# A nanobody against the helix and strand edge of NapD

The surface this nanobody covers is made of a helix, the short loop after it, and the beta strand that runs back alongside. It offers both nonpolar side chains and exposed backbone, and it belongs to the chaperone NapD from Alphaproteobacteria. All structures and binding effects here are model predictions, not experimental findings.

Target sequence: MSDPRWHVSSAVVTVADGAWQEVRRLVEAIDGVEVHGGDDTRLIVTIEGTSTGQLGDKLTEINLMEGVLAANMVFEHAEEPEETTCHST

Starting nanobody: DVQLVESGGGLVQPGGSLRLSCAASGRTFSDNVMGWFRQAPGKAREFVVAIVSTGGTTDAVSLEGRFTISRDNAKNTVYLQINSLRPEDTAVYYCASLQLNFNFGFRLPESYDYWGQGTLVTVSS

Predicted complex (target, then binder):
Amino acid sequence: MSDPRWHVSSAVVTVADGAWQEVRRLVEAIDGVEVHGGDDTRLIVTIEGTSTGQLGDKLTEINLMEGVLAANMVFEHAEEPEETTCHST
Amino acid sequence: DVQLVESGGGLVQPGGSLRLSCAASGRTFSDNVMGWFRQAPGKAREFVVAIVSTGGTTDAVSLEGRFTISRDNAKNTVYLQINSLRPEDTAVYYCASLQLNFNFGFRLPESYDYWGQGTLVTVSS
């Protein structure tokens, strides 16, 4: 039994005017990060990892990008892996 | 809690260089993001540069790379090297500390938890 906890979060990435396309490209390159929407001023992403610390590291990487003003985690869910179940409790 | 004290400000000539220091005391310095901001008279506080605990940096593009941040965790000190000084760089420079959480932006003053009193840099001929 070595499976770590699974962490998934949604985040809103606020971007500077004119930066959203470049930021989207950079964010999509991060392992475990997917872009699910947004507009000219923000990206809606999901961040996956094996710990809250790993999610934080990915948020930090996003915040270091030129054109990113802020990144706010909206929801974090942590679920322990179960051997046989197909639904969460 | 964290206290921040800036030093190194003063009067310099255009084209000159200056190094500012920010000494931190209190809780663990090495885990926080450190940033430099500045405020010219009559203007809003402006982001200059930030450094994360692992050494990554980000800066304001408008400053054309003239501002470099570094940190010395053993001394609990952050430095700002300012090169090619111009009259528009005249401002009070503030050191700030951010303890990471889920809601932050390194360029946003409201993300930072602790602030120094500031040190004045004046650039004039």
């Amino acid at each position: 039994m070595s499976d770590p906890r699974w962490h998934v979060s949604s985040a809103v990435v606020t971007v500077a005017d004119g930066a959203w396309q470049e930021v989207r490209r950079l964010v999509e390159a991060i392992d475990g990060v997917e872009v699910h929407g947004g507009d000219d001023t923000r990206l809606i992403v999901t961040i996956e990892g094996t710990s809250t610390g790993q999610l934080g590291d990915k948020l930090t990487e996003i915040n270091l990008m030129e054109g990113v003003l802020a990144a706010n985690m909206v929801f974090e869910h942590a679920e322990e892996p179960e051997e046989t179940t197909c639904h969460s409790t | 809690d964290v206290q921040l004290v800036e030093s190194g400000g003063g009067l310099v000539q255009p084209g000159g260089s200056l190094r500012l220091s920010c000494a931190a005391s209190g809780r663990t310095f090495s885990d926080n993001v450190m940033g430099w901001f500045r405020q010219a008279p009559g203007k809003a506080r402006e982001f200059v540069v930030a450094i994360v605990s692992t050494g990554g940096t980000t800066d304001a593009v408008s400053l054309e790379g003239r501002f470099t941040i570094s940190r010395d965790n053993a001394k609990n000190t952050v430095y700002l090297q300012i090169n090619s000084l111009r009259p528009e760089d005249t401002a009070v420079y503030y050191c700030a500390s951010l303890q990471l959480n889920f809601n932050f932006g390194f360029r946003l003053p409201e993300s930072y938890d602790y602030w120094g009193q500031g040190t004045l840099v004046t650039v004039s001929s």

Numbering is sequential along each chain rather than by an antibody scheme. Each step makes a few swaps in the binder and is compared with the baseline, the best design so far.

## CDR3 along the helix, loop and strand

Q: Binder F106 rests against target T60, N63 and L64, while binder R107 hydrogen-bonds to the backbone of target V68. What do F106L and R107K do?

A: Predicted affinity is higher, and this becomes the baseline. L106 gives up T60, keeps N63 and L64, and adds a backbone hydrogen bond to N63. K107 bonds to the backbone of target M65, E66 and V68, and binder F102 gains contact with target L59. Lysine's compact charged tip may suit the loop's carbonyls, though either swap could be responsible.

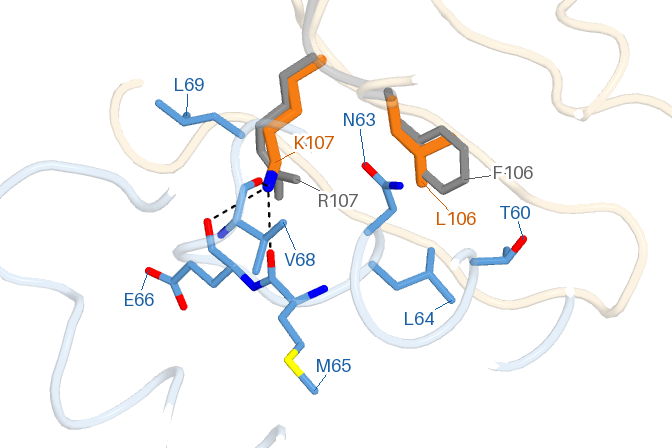
R107K and F106L beside target N63, L64, M65, E66 and V68, with old side chains gray, new ones orange and target residues blue. In every panel, a dashed line is a polar contact in that particular model; the text follows the consensus of the predictions, so the two can differ.

Q: Binder F102 covers target T52, G56, L59 and M73, and F104 covers T60 and N63. Their backbones pair with the strand at M73 and A71. What about F102L with F104V?

A: The design is much less likely to bind, by the model, and cannot be placed reliably. Smaller side chains probably leave the space between helix and strand underfilled.

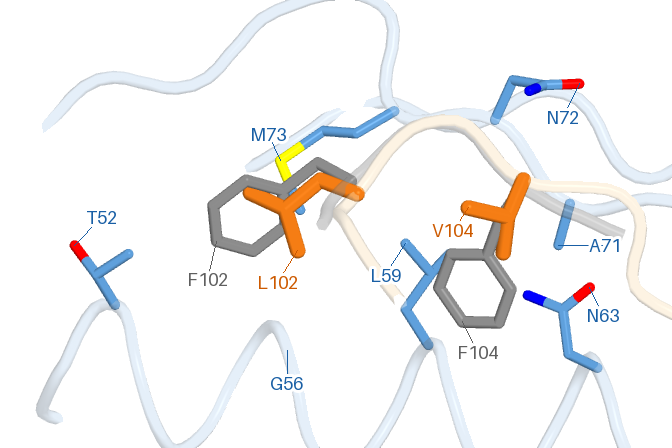
F102L and F104V near target G56, L59, N63, A71 and M73.

Q: Binder N103 lies against target N72, and K107 bonds to the loop backbone. How do N103Y and K107M fare?

A: Predicted affinity is far lower, with no dependable binding position. Methionine cannot donate lysine's hydrogen bonds, a plausible cost, but the tyrosine may contribute too.

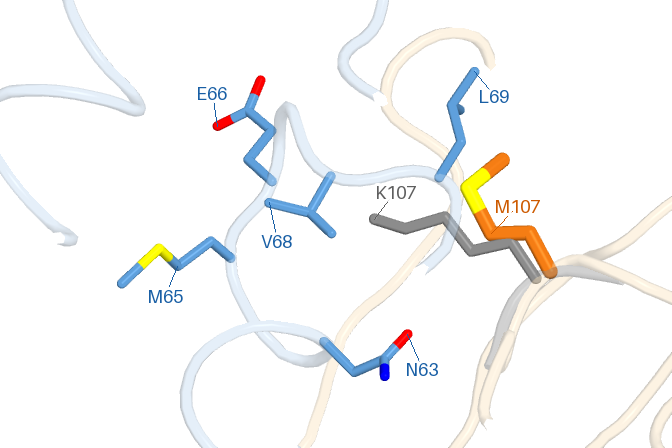
K107M, laid onto the earlier design's pose, near target M65, E66 and V68.

Q: Binder L100 only grazes target T60, and N103 sits on N72. What follows from L100I and N103H?

A: The variant is predicted to bind more weakly. I100 remains peripheral, while H103 trades the N72 contact for a hydrogen bond to the M73 backbone. That exchange may be a poor one.

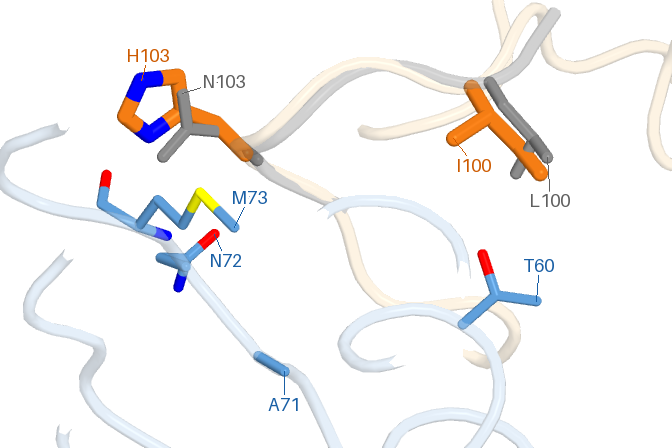
N103H and L100I with target T60, N72 and M73.

Q: Binder F102 bridges the helix and target M73, and N103 touches N72. What happens with F102V and N103G?

A: Predicted affinity is lower. V102 keeps its packing and backbone pairing with M73 but loses the helix, and G103 only skims the strand. Backbone pairing alone seems unable to replace side-chain coverage.

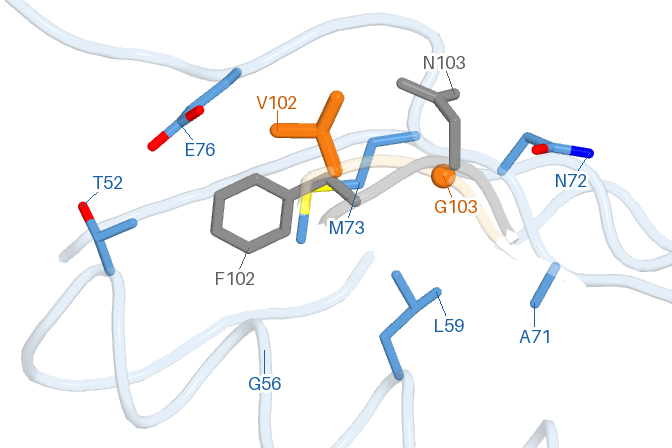
F102V and N103G beside target T52, G56, L59, N72 and M73.

## The rim and the groove beside the helix

Q: Binder G56, in CDR2, just reaches target L64, and binder L108 brushes L69 and A70. What do G56F and L108I bring?

A: Binding is much less likely, by the model, which finds no convincing arrangement. Such light contacts explain little, although replacing a glycine could crowd or strain CDR2.

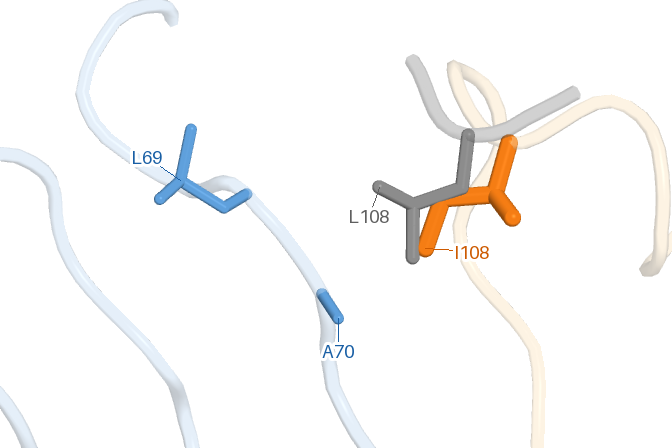
L108I next to target L69 and A70.

Q: Binder F102 pairs its backbone with target M73, next to N103 on N72. How does F102P with N103Y compare?

A: It is predicted to bind more weakly, and its placement is uncertain. Proline lacks both the aromatic ring and a backbone NH, so it probably suits this strand edge poorly, though tyrosine's share is unknown.

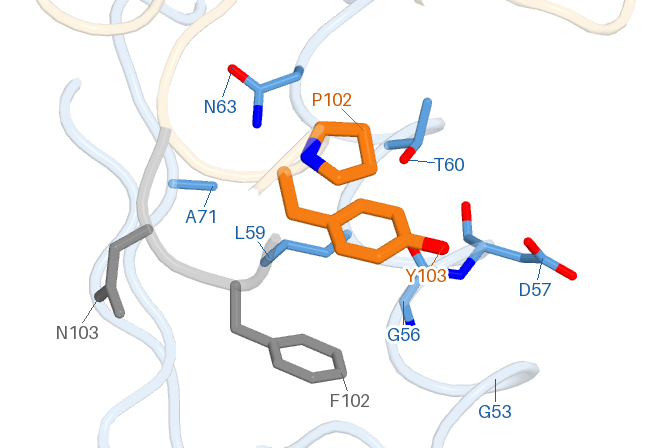
F102P and N103Y, laid onto the earlier design's pose, near target G56, L59, N63 and A71.

Q: Binder F29 and S53 make no lasting target contact, while F102 touches target T52, G56, L59 and M73. What comes of F29L, S53P and F102W?

A: This design is predicted to bind more tightly, and all three swaps enter the baseline. W102 exchanges target L59 for L55 and keeps the rest, including the backbone pairing. L29 and P53 still make no steady contact. The broad indole may fit well over target G56, which has no side chain, but the other swaps could help by shaping the loops.

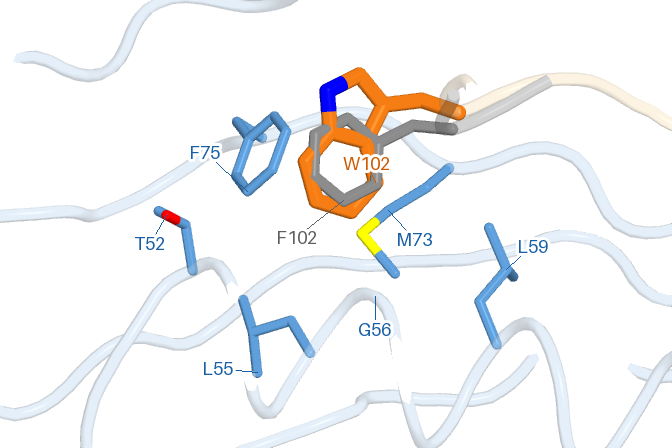
F102W among target T52, L55, G56, L59 and M73.

Q: Binder N101 grazes target L59. F104 lies on L59, T60 and N63, with backbone hydrogen bonds to N63 and A71. What is the effect of N101I and F104W?

A: Predicted affinity is much lower. I101 loses touch with the target. W104 retains the packing and the A71 pairing, but its other bond moves from N63 to N72, and K107 picks up a bond to the E66 backbone. These modest shifts do not explain so large a drop.

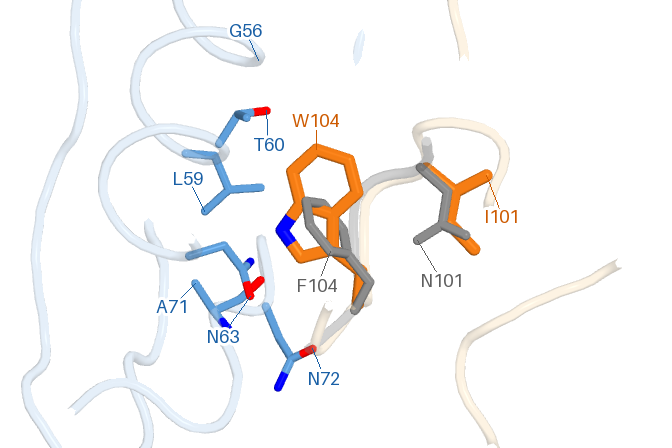
F104W and N101I near target L59, T60, N63, A71 and N72.

Q: Binder G56, L100 and L108 lightly touch target L64, T60 and the L69–A70 pair, respectively. What about G56D, L100Y and L108Y?

A: The variant is predicted to bind far more weakly, with no trustworthy pose. The rim may lack room for added bulk or charge, but no single swap can be blamed.

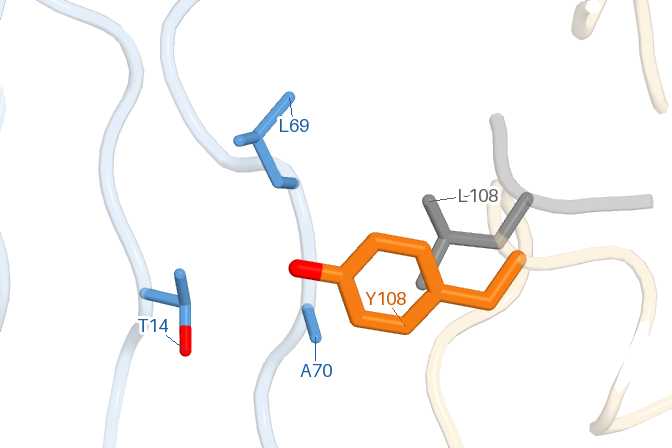
L108Y beside target T14, L69 and A70.

## CDR1, CDR2 and the end of the helix

Q: Neither binder V33 nor binder D59 touches the target consistently. What do V33A and D59K change?

A: The design is more likely to bind, by the model, and becomes the baseline. Neither new residue makes steady contact, so the interface gives no direct explanation. Loop support or a more positive charge facing this acidic target might matter.

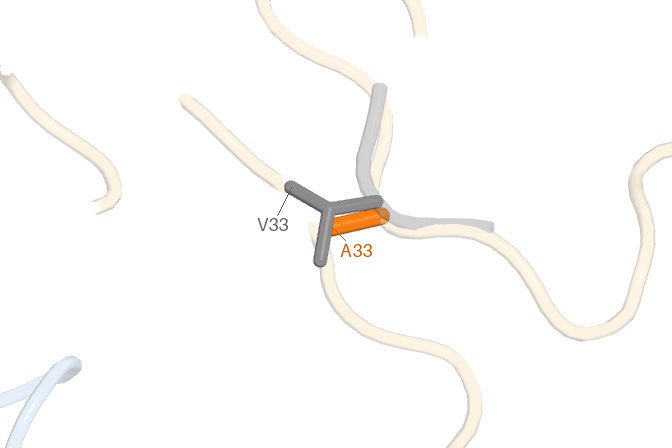
V33A, with no target residue close enough to be drawn.

Q: Binder T58 leans on target L64 and hydrogen-bonds to its backbone, while F104 covers T60 and N63. How do T58D and F104L turn out?

A: Predicted affinity is far lower, and the model cannot settle on a complex. Aspartate would be a poor partner for a backbone carbonyl, and leucine lacks the flat ring, so both are suspects.

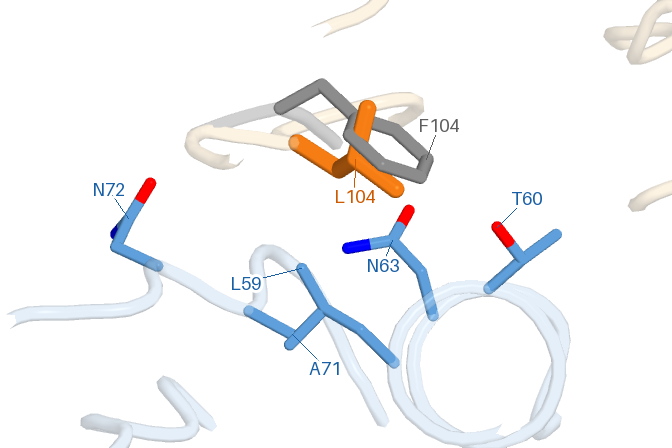
F104L near target L59, T60, N63 and A71.

Q: Binder G56 skims target L64, and L100 skims T60. Where do G56T and L100D lead?

A: To much lower predicted affinity and an unreliable pose. Every replacement of binder G56 has accompanied a large loss, hinting that glycine's small size or flexibility matters, though it is never changed alone.

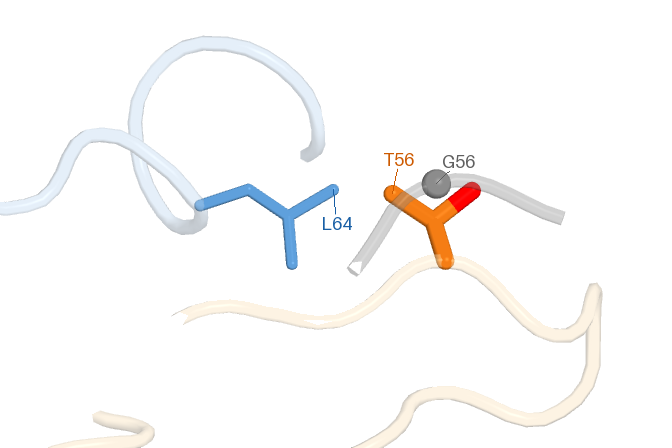
G56T beside target L64.

Q: Binder V52 nestles against target T60 and L64. K107 bonds to the M65 and V68 backbone and lies along E66. What happens with V52N and K107I?

A: The nanobody is much less likely to bind, by the model, and has no well-defined position. Asparagine makes a greasy contact polar and isoleucine removes a charged hydrogen-bond donor, so each probably mismatches its surroundings.

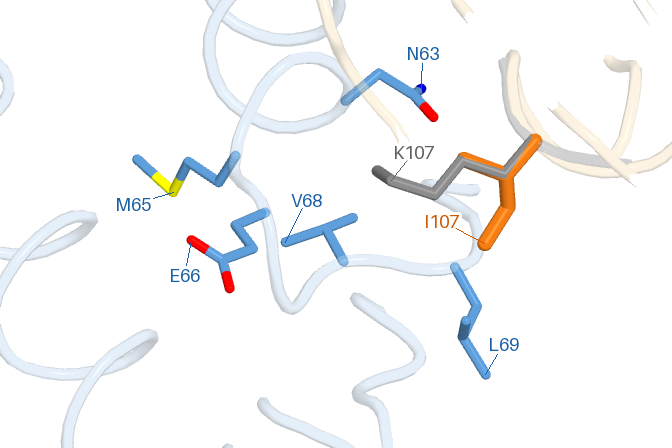
K107I, laid onto the earlier design's pose, near target M65, E66 and V68.

## The strand edge and the neighboring loop

Q: Binder L100 grazes target T60, W102 spans the helix and M73, and N103 now hydrogen-bonds to N72. What do L100Q, W102F and N103F do together?

A: Predicted affinity is much lower, despite some new contacts. Q100 bonds to T60, F103 touches N72 and M73, K107 meets V68 and L69, and L108 also meets L69. But F102 holds only M73, and the N72 hydrogen bond is gone. Those losses probably outweigh the gains.

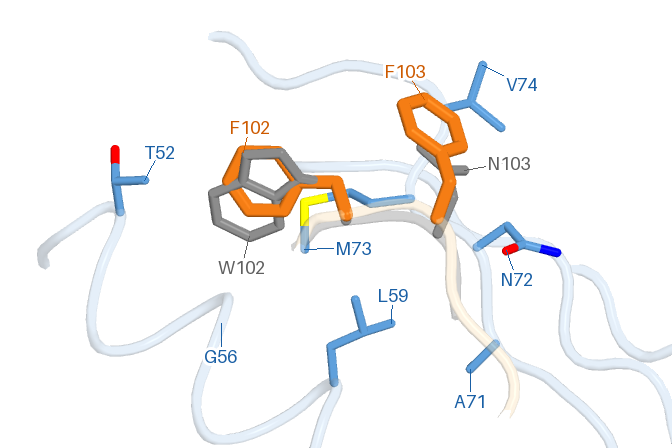
W102F and N103F among target T52, G56, L59, N72 and M73.

Q: Binder W102 covers target T52, L55, G56 and M73, and L106 covers N63 and L64. What about W102I with L106N?

A: The variant is predicted to bind far more weakly and cannot be positioned with confidence. Both swaps reduce nonpolar surface, which likely loosens the grip at both ends of the helix.

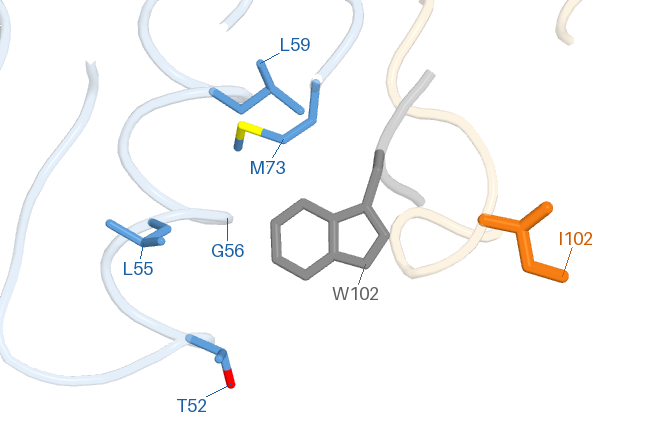
W102I, laid onto the earlier design's pose, near target T52, L55, G56 and M73.

Q: Binder T57 brushes target L64, and N103 bonds to N72. How do T57Y and N103F compare?

A: Predicted affinity is lower. Y57 remains marginal, while F103 touches N72 without a hydrogen bond. Asparagine's small amide may simply match that neighbor best.

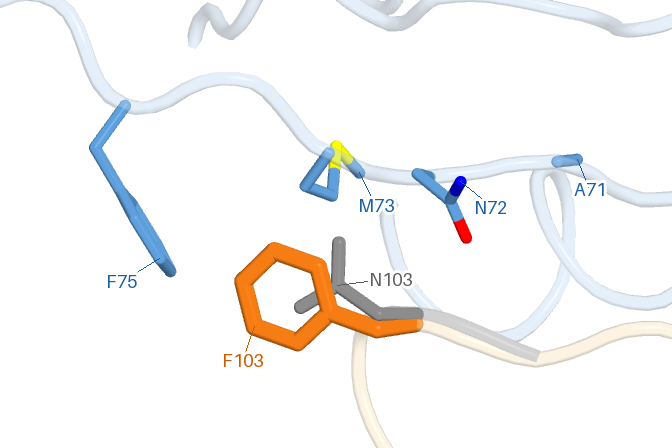
N103F beside target A71, N72 and M73.

Q: Binder P53 has no steady target contact, and K107 bonds to the backbone of target M65 and V68. What follows from P53S and K107R, both starting residues?

A: Binding is much less likely, by the model. S53 makes no steady contact either. R107 stays against E66 but loses the loop hydrogen bonds, and L106 loses its bond to N63. Positive charge alone seems insufficient here, although removing the proline may also count.

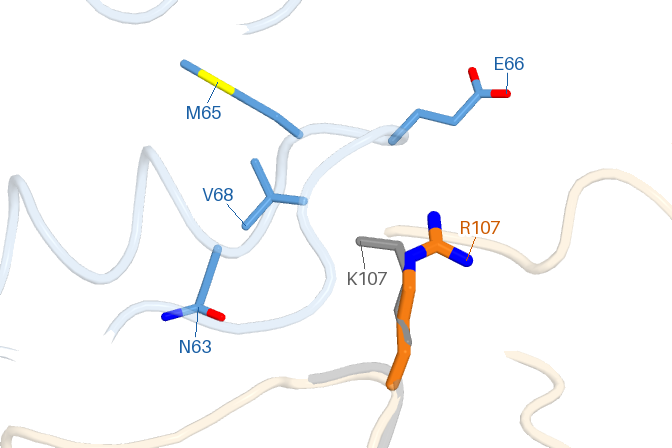
K107R beside target N63, M65, E66 and V68.

Q: Binder M34 makes no regular target contact, while L106 touches target N63 and L64 and bonds to N63 through its backbone. What do M34T and L106F give?

A: The design is predicted to bind more weakly. F106 reaches T60 but loses the N63 bond, and F104 loses its T60 contact. The rings may compete for space, or T34, still without target contact, may disturb the nanobody's core.

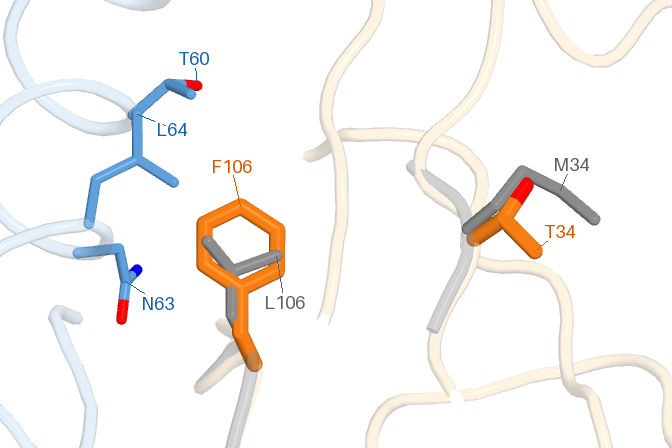
L106F and M34T, with target T60, N63 and L64.

## The whole interface

The best design is the baseline from step 11, carrying F29L, V33A, S53P, D59K, F102W, F106L and R107K. It is predicted to bind much more tightly than the start, and its modelled interface is confident.

Final nanobody: DVQLVESGGGLVQPGGSLRLSCAASGRTLSDNAMGWFRQAPGKAREFVVAIVPTGGTTKAVSLEGRFTISRDNAKNTVYLQINSLRPEDTAVYYCASLQLNWNFGLKLPESYDYWGQGTLVTVSS

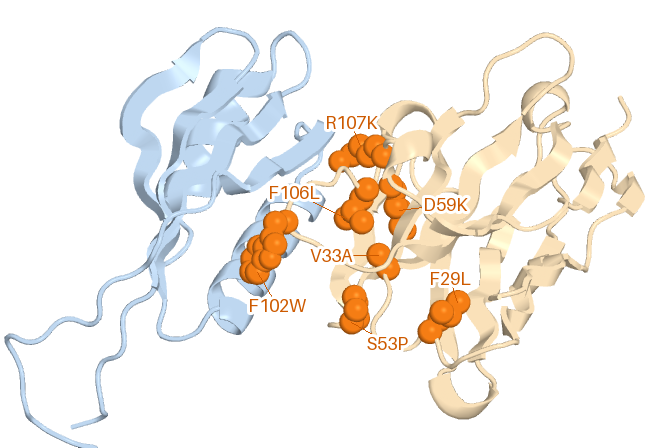
The final complex, with the target pale blue, the binder pale orange and side chains that differ from the start as orange spheres.

Because swaps came in groups, preferences at single positions are inferences. The predictions favor a CDR3 that pairs its backbone with target A71 and M73 while covering the helix. That means a broad aromatic at binder 102, ideally tryptophan, a small amide at 103 facing target N72, and phenylalanine at 104. They favor leucine at 106 against target N63 and L64, and lysine at 107 to bond with the loop backbone. Binder V52 and T58 hold target L64 with nonpolar packing and a hydrogen bond, while framework V61 rests on target E66.

The predictions argue against shrinking binder 102 or 104, enlarging 103 or 104, making 52 or 106 polar, and replacing K107, even with arginine. Binder G56, L100 and L108 also look best left alone, however light their contacts.